The target was a hemerythrin domain-containing protein from a Gammaproteobacteria bacterium.

Target sequence: MSSDHKRCDGFFLDAEKAASKDDWPATQQAYQEFYPSMELHFTMEEKVLFPAFEQAQGSEMGPTQVMRHEHEQMRGLMRSMQNALDAEDKDTFLGEAETLLMFMQQHNAKEEMMLYPMADQLLADKSNQVISEMQTLAEE

Starting nanobody (VHH), numbered sequentially along the chain: QVQLQESGGGLVQAGGSLRLSCAVSGISVSSADMYWYRQAPGKQRELVAIILSNGLTGYADSAKGRFTISRDNTKNTVYLQMDNLKPEDTAVYYCNATKGTRLYWGQGTQVTVSS

A model of the two together, with the target as the first chain:
Amino acid sequence: MSSDHKRCDGFFLDAEKAASKDDWPATQQAYQEFYPSMELHFTMEEKVLFPAFEQAQGSEMGPTQVMRHEHEQMRGLMRSMQNALDAEDKDTFLGEAETLLMFMQQHNAKEEMMLYPMADQLLADKSNQVISEMQTLAEE
Amino acid sequence: QVQLQESGGGLVQAGGSLRLSCAVSGISVSSADMYWYRQAPGKQRELVAIILSNGLTGYADSAKGRFTISRDNTKNTVYLQMDNLKPEDTAVYYCNATKGTRLYWGQGTQVTVSS
């Protein structure tokens, strides 16, 4: 999961760089790599990892509730950035990109420093099944 | 208006300790996720420690076992206790509060660790 965070970050930084140079075709191309990659990351977590964690913990109250909420906040920013990109609105796109970049970094840090270690302990005997299910989604 | 003000930085010998403070106004520290970042000269800003609104904490590998994030809700203040300091910890340390998609930054406090 943490290597997936780095992959998505790479696409995002390419889009930000292209927009800063007013290269809107390159911005669109990079952002079209970022958006589906990020949505796939959310889907692997929301459909496989978070349900497995919540079931093993016996509650939906906890860190996965926070992460689900943050996914929706990021989706909102991602849609707003797409709109700014379509309008070639540089100031809005770059301003929202700074916000989303920081939010993504904080979100990913919470997962890497807290959620994933908790999941490794809680799901140790199910880890192969969880990994396999996420890999199946990544191939769709 | 949300304001964050760091203090407690300074010069310290390797192996020493410092406690940084982040005084917050305009929001409650218990309603936001609170972060400590640092930025060394010529390097990118990096996350050091997190305390979530629910009290859960997390640390970067470089900080584990040496640094402790905490908060005092009565004083609306977040702390970073830094022990066993190393020259590599030399940086400007920044406090960040995040509530929703809104991020708030302090001005930073310099920490210098001499050998």
């Amino acid at each position: 999961m943490s290597s997936d965070h780095k992959r998505c970050d790479g696409f995002f930084l390419d889009a930000e760089k292209a927009a800063s140079k007013d290269d809107w075709p390159a911005t669109q191309q990079a952002y079209q790599e970022f958006y589906p990659s990020m949505e796939l990351h959310f889907t692997m977590e929301e459909k496989v990892l978070f349900p497995a964690f919540e079931q093993a913990q016996g509650s939906e109250m906890g860190p996965t509730q926070v992460m689900r909420h943050e996914h929706e906040q990021m989706r909102g920013l991602m849609r707003s950035m797409q709109n700014a990109l379509d309008a070639e609105d540089k100031d809005t796109f770059l301003g929202e990109a700074e916000t989303l970049l920081m939010f993504m970094q904080q979100h990913n840090a919470k997962e890497e420093m807290m959620l994933y270690p908790m999941a490794d302990q809680l799901l140790a005997d199910k880890s192969n099944q969880v990994i396999s299910e996420m890999q199946t989604l990544a191939e769709e | 208006q949300v304001q964050l003000q760091e203090s407690g930085g300074g010069l310290v010998q390797a192996g020493g300790s410092l406690r940084l403070s982040c005084a917050v106004s305009g929001i409650s520290v218990s309603s936001a996720d609170m972060y400590w970042y640092r930025q060394a000269p010529g390097k990118q800003r990096e996350l050091v420690a997190i305390i979530l609104s629910n009290g859960l904490t997390g640390y970067a590998d470089s900080a584990k076992g040496r640094f402790t994030i905490s908060r005092d809700n009565t004083k609306n203040t977040v702390y970073l206790q830094m022990d066993n300091l190393k020259p590599e910890d030399t940086a400007v340390y920044y406090c960040n509060a995040t509530k929703g998609t809104r991020l708030y930054w302090g001005q930073g406090t310099q920490v210098t660790v001499s050998s």

All structures and effects on binding described here came from computational prediction, and none was measured in a laboratory.

The first round combined N96S+T98A+T101E, which ranked far lower than the starting nanobody. In the starting model, binder residues N96 and T98 in CDR3 both hydrogen-bonded to target Q106, while T101 lay against target Q73 and F103. The mutant could not be placed on the target with confidence. Shortening N96, removing the hydroxyl of T98 and putting a charge beside an aromatic ring could each have been costly, but their effects could not be separated.

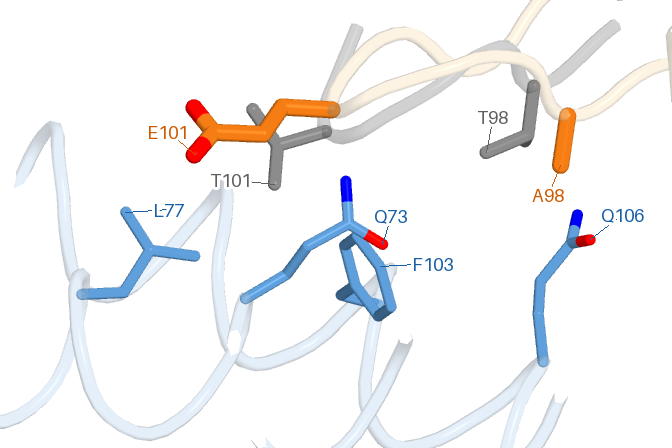
T101E and T98A are shown near target Q73, L77, F103 and Q106, with old side chains in gray, new ones in orange and target residues in blue. The close-ups each come from a single predicted structure, whose polar contacts are dashed; the text goes by what most predictions agree on, which may be fewer bonds.

Y35N, in CDR1, underperformed the parent sequence in silico. The tyrosine had rested against target Q106 and K110 and formed a hydrogen bond with the lysine. Asparagine kept the contact with Q106 but lost K110. Although it can form hydrogen bonds, it was probably too short to replace a ring that both covered the lysine's hydrocarbon stem and carried a polar tip.

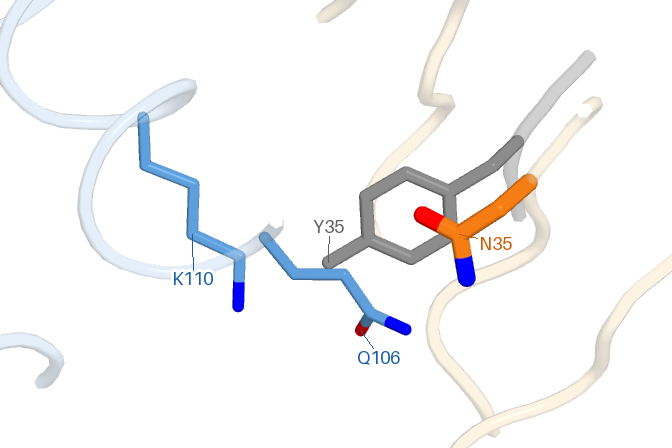
Binder mutation Y35N is shown with target Q106 and K110.

With G100D in CDR3, predicted affinity increased. The glycine had only grazed target Q73 and F103, and the aspartate made only a faint contact with Q73, so the new side chain's contacts did not explain the gain. Nearby, binder T98 came to rest against target F103, suggesting that replacing the flexible glycine may have adjusted the loop. G100D was carried into the parent sequence.

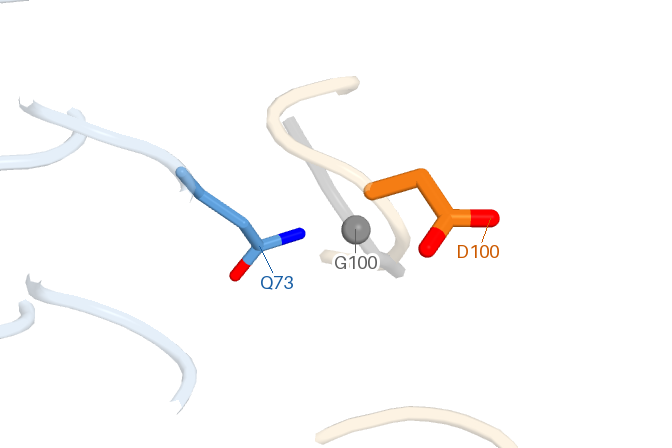
Binder mutation G100D is shown beside target Q73.

Y35W+T57V+D100R was predicted to be strongly deleterious. Tryptophan at binder position 35 still covered target Q106 and K110 and also reached A109, but the hydrogen bond to K110 was gone. V57 in CDR2 remained at the fringe of target M114, as threonine had been, and R100 only brushed target Q73 and F103. Elsewhere, binder L56 gained contact with target M114 while binder I50 lost target M113. The missing hydrogen bond, the bulkier ring and the charge reversal at position 100 were all possible causes.

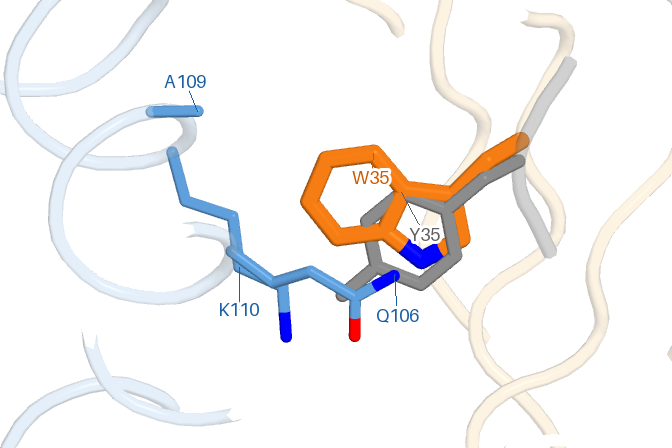
Binder mutation Y35W is shown with target Q106, A109 and K110.

The single mutation Y35D ranked far below the parent sequence. Where tyrosine had engaged target Q106 and K110, the aspartate variant gave no reliable model of the complex. An acid might seem a natural partner for a lysine, but the result suggested that charge could not make up for the reach and surface of the ring.

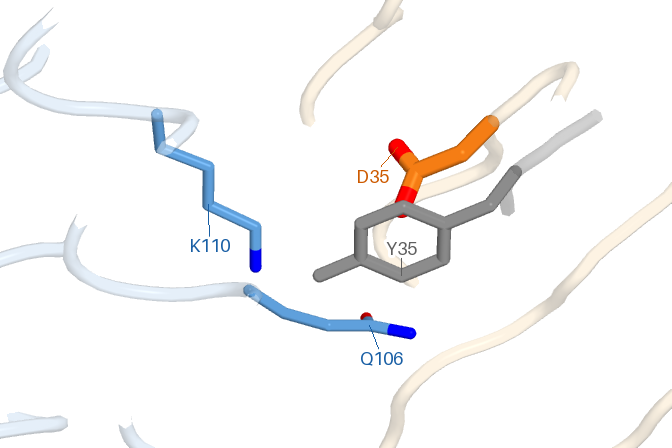
Binder mutation Y35D is shown with target Q106 and K110.

Predicted affinity decreased with T98N. Like threonine, the asparagine hydrogen-bonded to target Q106 and sat against target F103, so the contacts offered no clear explanation. The compact, branched shape of threonine may simply have fitted this part of CDR3 better.

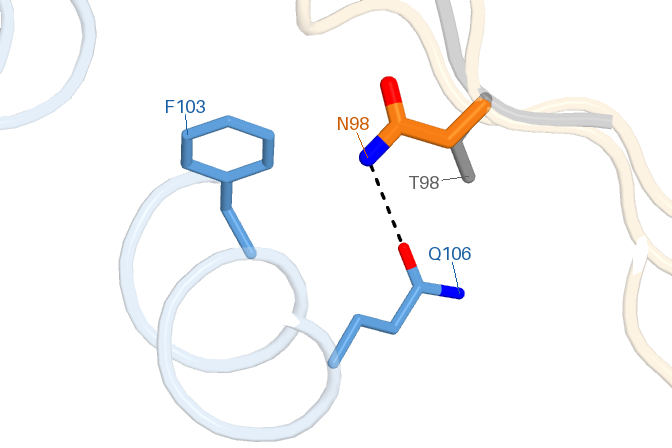
Binder mutation T98N is shown with target F103 and Q106.

N54V, in CDR2, was predicted to be neutral. The asparagine had skimmed target G62 and V66, and the valine skimmed only V66. With so little contact either way, exchanging a polar side chain for a nonpolar one apparently mattered little, and the parent sequence kept N54.

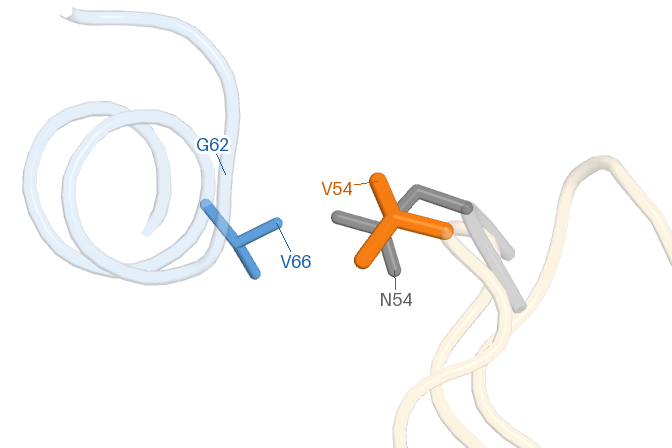
Binder mutation N54V is shown near target G62 and V66.

T98H underperformed by a wide margin in silico. The threonine had fitted against target F103 while hydrogen-bonding to target Q106, and with histidine the binder's placement became uncertain. Taken with T98N, this suggested a site with little room, where the ability to form a hydrogen bond was not enough.

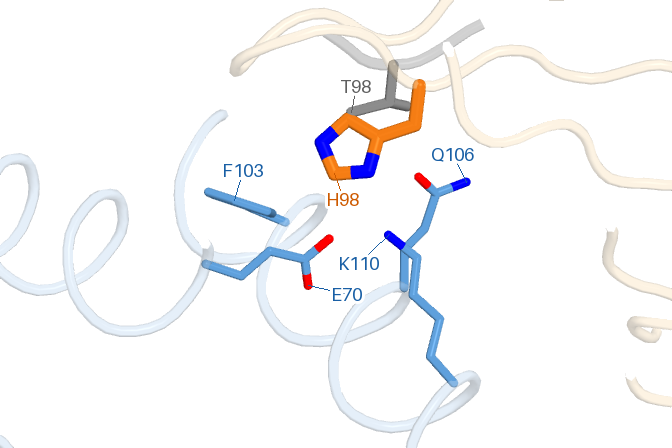
Binder mutation T98H is shown among target E70, F103, Q106 and K110.

For Y35E+N54F+T98F, predicted affinity decreased sharply. The mutations removed the tyrosine that bonded to target K110 and the threonine that bonded to target Q106, and added a ring at the lightly engaged position 54. No dependable complex emerged. The outcome agreed with the earlier single mutations at binder positions 35 and 98, and revealed little about F54 itself.

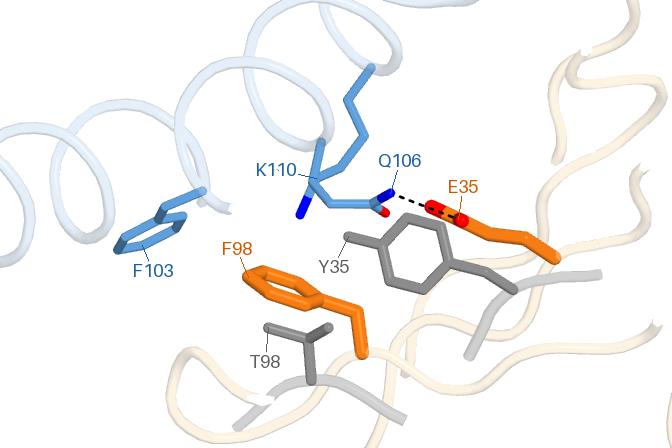
Binder mutations T98F and Y35E are shown with target F103, Q106 and K110.

Y35I+L56R+T98D ranked much lower than the parent sequence. Besides replacing Y35 and T98, it put a long, charged side chain where binder L56 in CDR2 had nestled against G62 and P63 of the target. That small, largely nonpolar surface would be expected to suit leucine better than arginine. However, the binding mode was too uncertain to interpret, and no single mutation could be blamed.

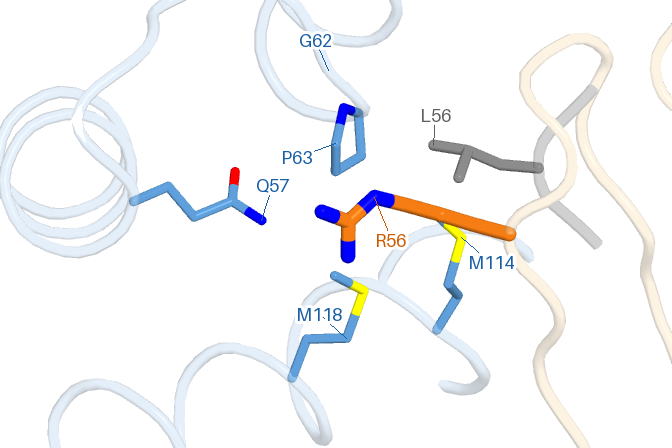
Binder mutation L56R is shown with target Q57, G62, P63, M114 and M118.

The next round, T57I+G58A+T101I, outperformed the parent sequence in silico. In CDR2, I57 stayed as marginal to target M114 as threonine had been, whereas the methyl group of A58 settled against target M113 and M114, which glycine had hardly reached. In CDR3, I101 kept the contacts that threonine had made in the parent with target Q73, L77 and F103, and added M74. Binder L56 also gained target M114, while binder I50 lost target K110.

Better coverage of these mostly nonpolar patches was a plausible reason for the gain, although no mutation was tested alone. All three entered the parent sequence.

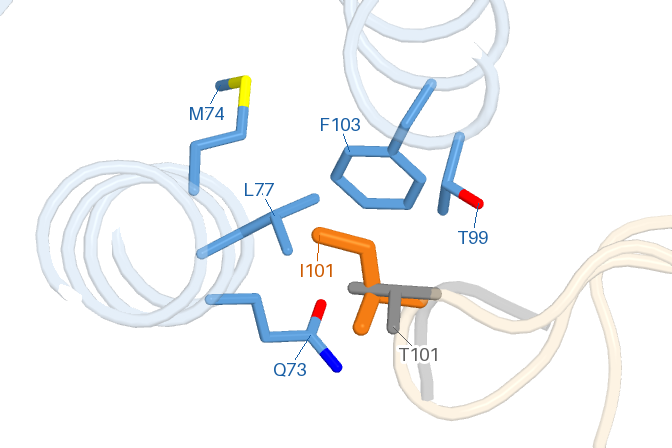
Binder mutation T101I is shown with target Q73, M74, L77, T99 and F103.

D100L was predicted to be deleterious. The leucine made only glancing contact with target H69 and Q73, little more than the aspartate had, and the neighboring binder residue I101 lost target M74. A hydrophobic side chain probably had little to bury itself against at this polar edge, and it may have shifted the loop.

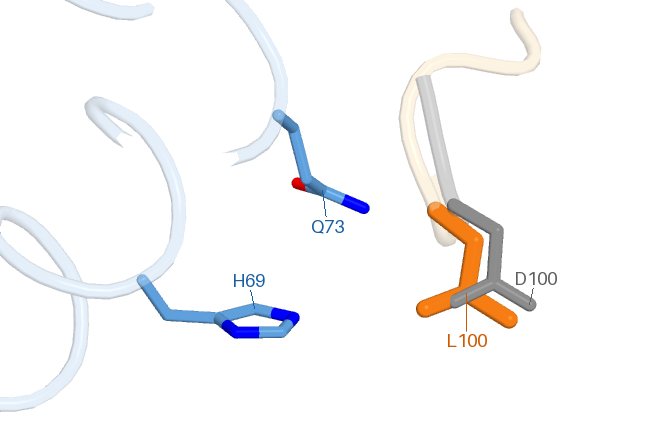
Binder mutation D100L is shown near target H69 and Q73.

I57F ranked about level with the parent sequence. The phenylalanine was no more engaged with target M114 than the isoleucine, and binder L56 lost its contact with that methionine. Position 57 seemed too peripheral to profit from a larger side chain, and isoleucine was retained.

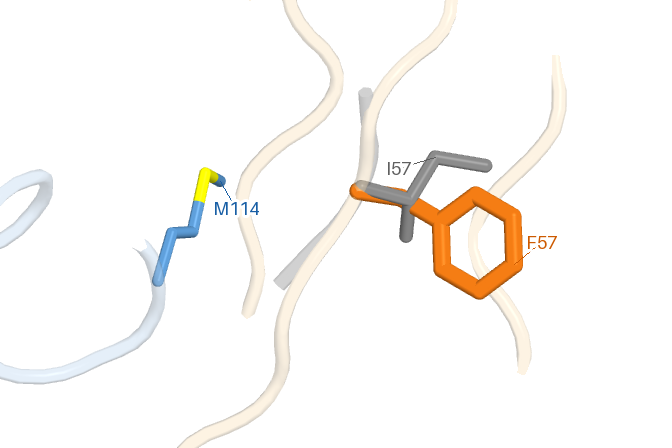
Binder mutation I57F is shown beside target M114.

L103F, in the binder's CDR3, was predicted to be beneficial. The leucine had reached only target M102, whereas the phenylalanine spread across target T99, M102, F103 and Q106. Binder Y35 and I50 also gained packing against target K110, although I50 lost target M114 and binder I101 lost target M74 and L77. A broad aromatic ring likely suited this stretch of helix, with its methionine and phenylalanine, well enough to outweigh those losses. The mutation joined the parent sequence.

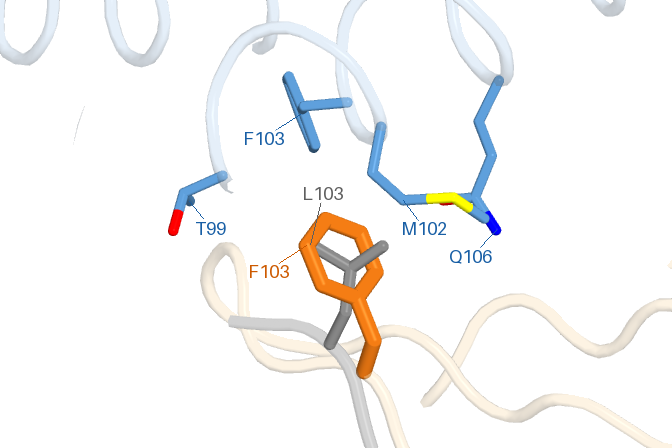
Binder mutation L103F is shown with target T99, M102, F103 and Q106.

D33E+Y35F+F103L ranked lower than the parent sequence. In CDR1, E33 kept the aspartate's salt bridge to target K110 and added packing against it, but still lay close to the like charge of target E70. F35 covered target Q106 and K110 without the hydrogen bond, and binder L103 again reached only target M102. Binder N54 gained a hydrogen bond to the backbone of target G62, binder I101 recovered target M74 and L77, and binder T98 lost packing against target Q106. Undoing L103F probably contributed to the decline, leaving the separate effects of D33E and Y35F unresolved.

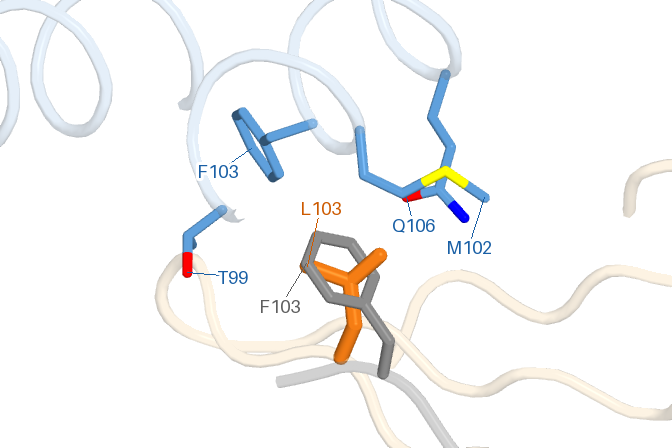
Binder mutation F103L is shown with target T99, M102, F103 and Q106.

The best design overall carried T57I+G58A+G100D+T101I+L103F. It ranked far higher than the starting nanobody, and its interface was predicted with confidence.

Final sequence: QVQLQESGGGLVQAGGSLRLSCAVSGISVSSADMYWYRQAPGKQRELVAIILSNGLIAYADSAKGRFTISRDNTKNTVYLQMDNLKPEDTAVYYCNATKDIRFYWGQGTQVTVSS

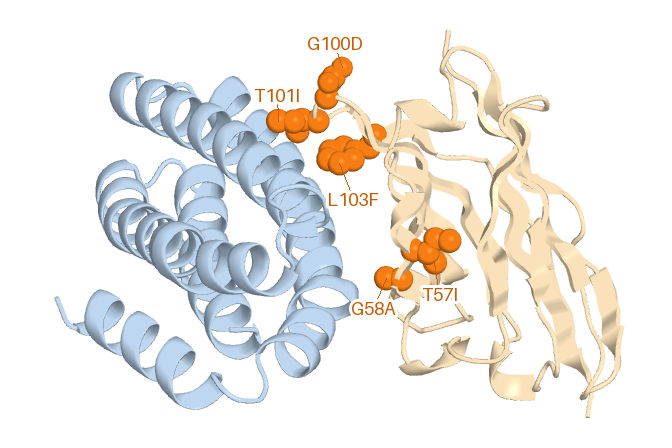
The final complex is shown with the target in pale blue, the binder in pale orange and the side chains that differ from the start as orange spheres.

The predictions favored a binder that kept a polar network around target Q106 and K110. Binder Y37, N96 and T98 hydrogen-bonded to Q106, while Y35 hydrogen-bonded to K110 and D33 formed a salt bridge with it. Tyrosine at position 35 and threonine at position 98 were the preferred side chains, as every variant that replaced either ranked lower.

Around this network, the models favored nonpolar packing. Phenylalanine at binder position 103 covered the target helix from T99 to Q106, with binder W105 also against target M102. Binder L47, I50, L52, L56 and A58 together covered the patch formed by target M113 and M114, and binder I101 met target Q73 and F103. Support for A58 and I101 came only from a combined round.

At the edge, aspartate was preferred to glycine or leucine at binder position 100, and larger or more hydrophobic side chains at positions 54 and 57 brought no predicted gain when tried alone. The predictions argued most clearly against short polar or acidic replacements for Y35, larger side chains in place of T98, and leucine at position 100.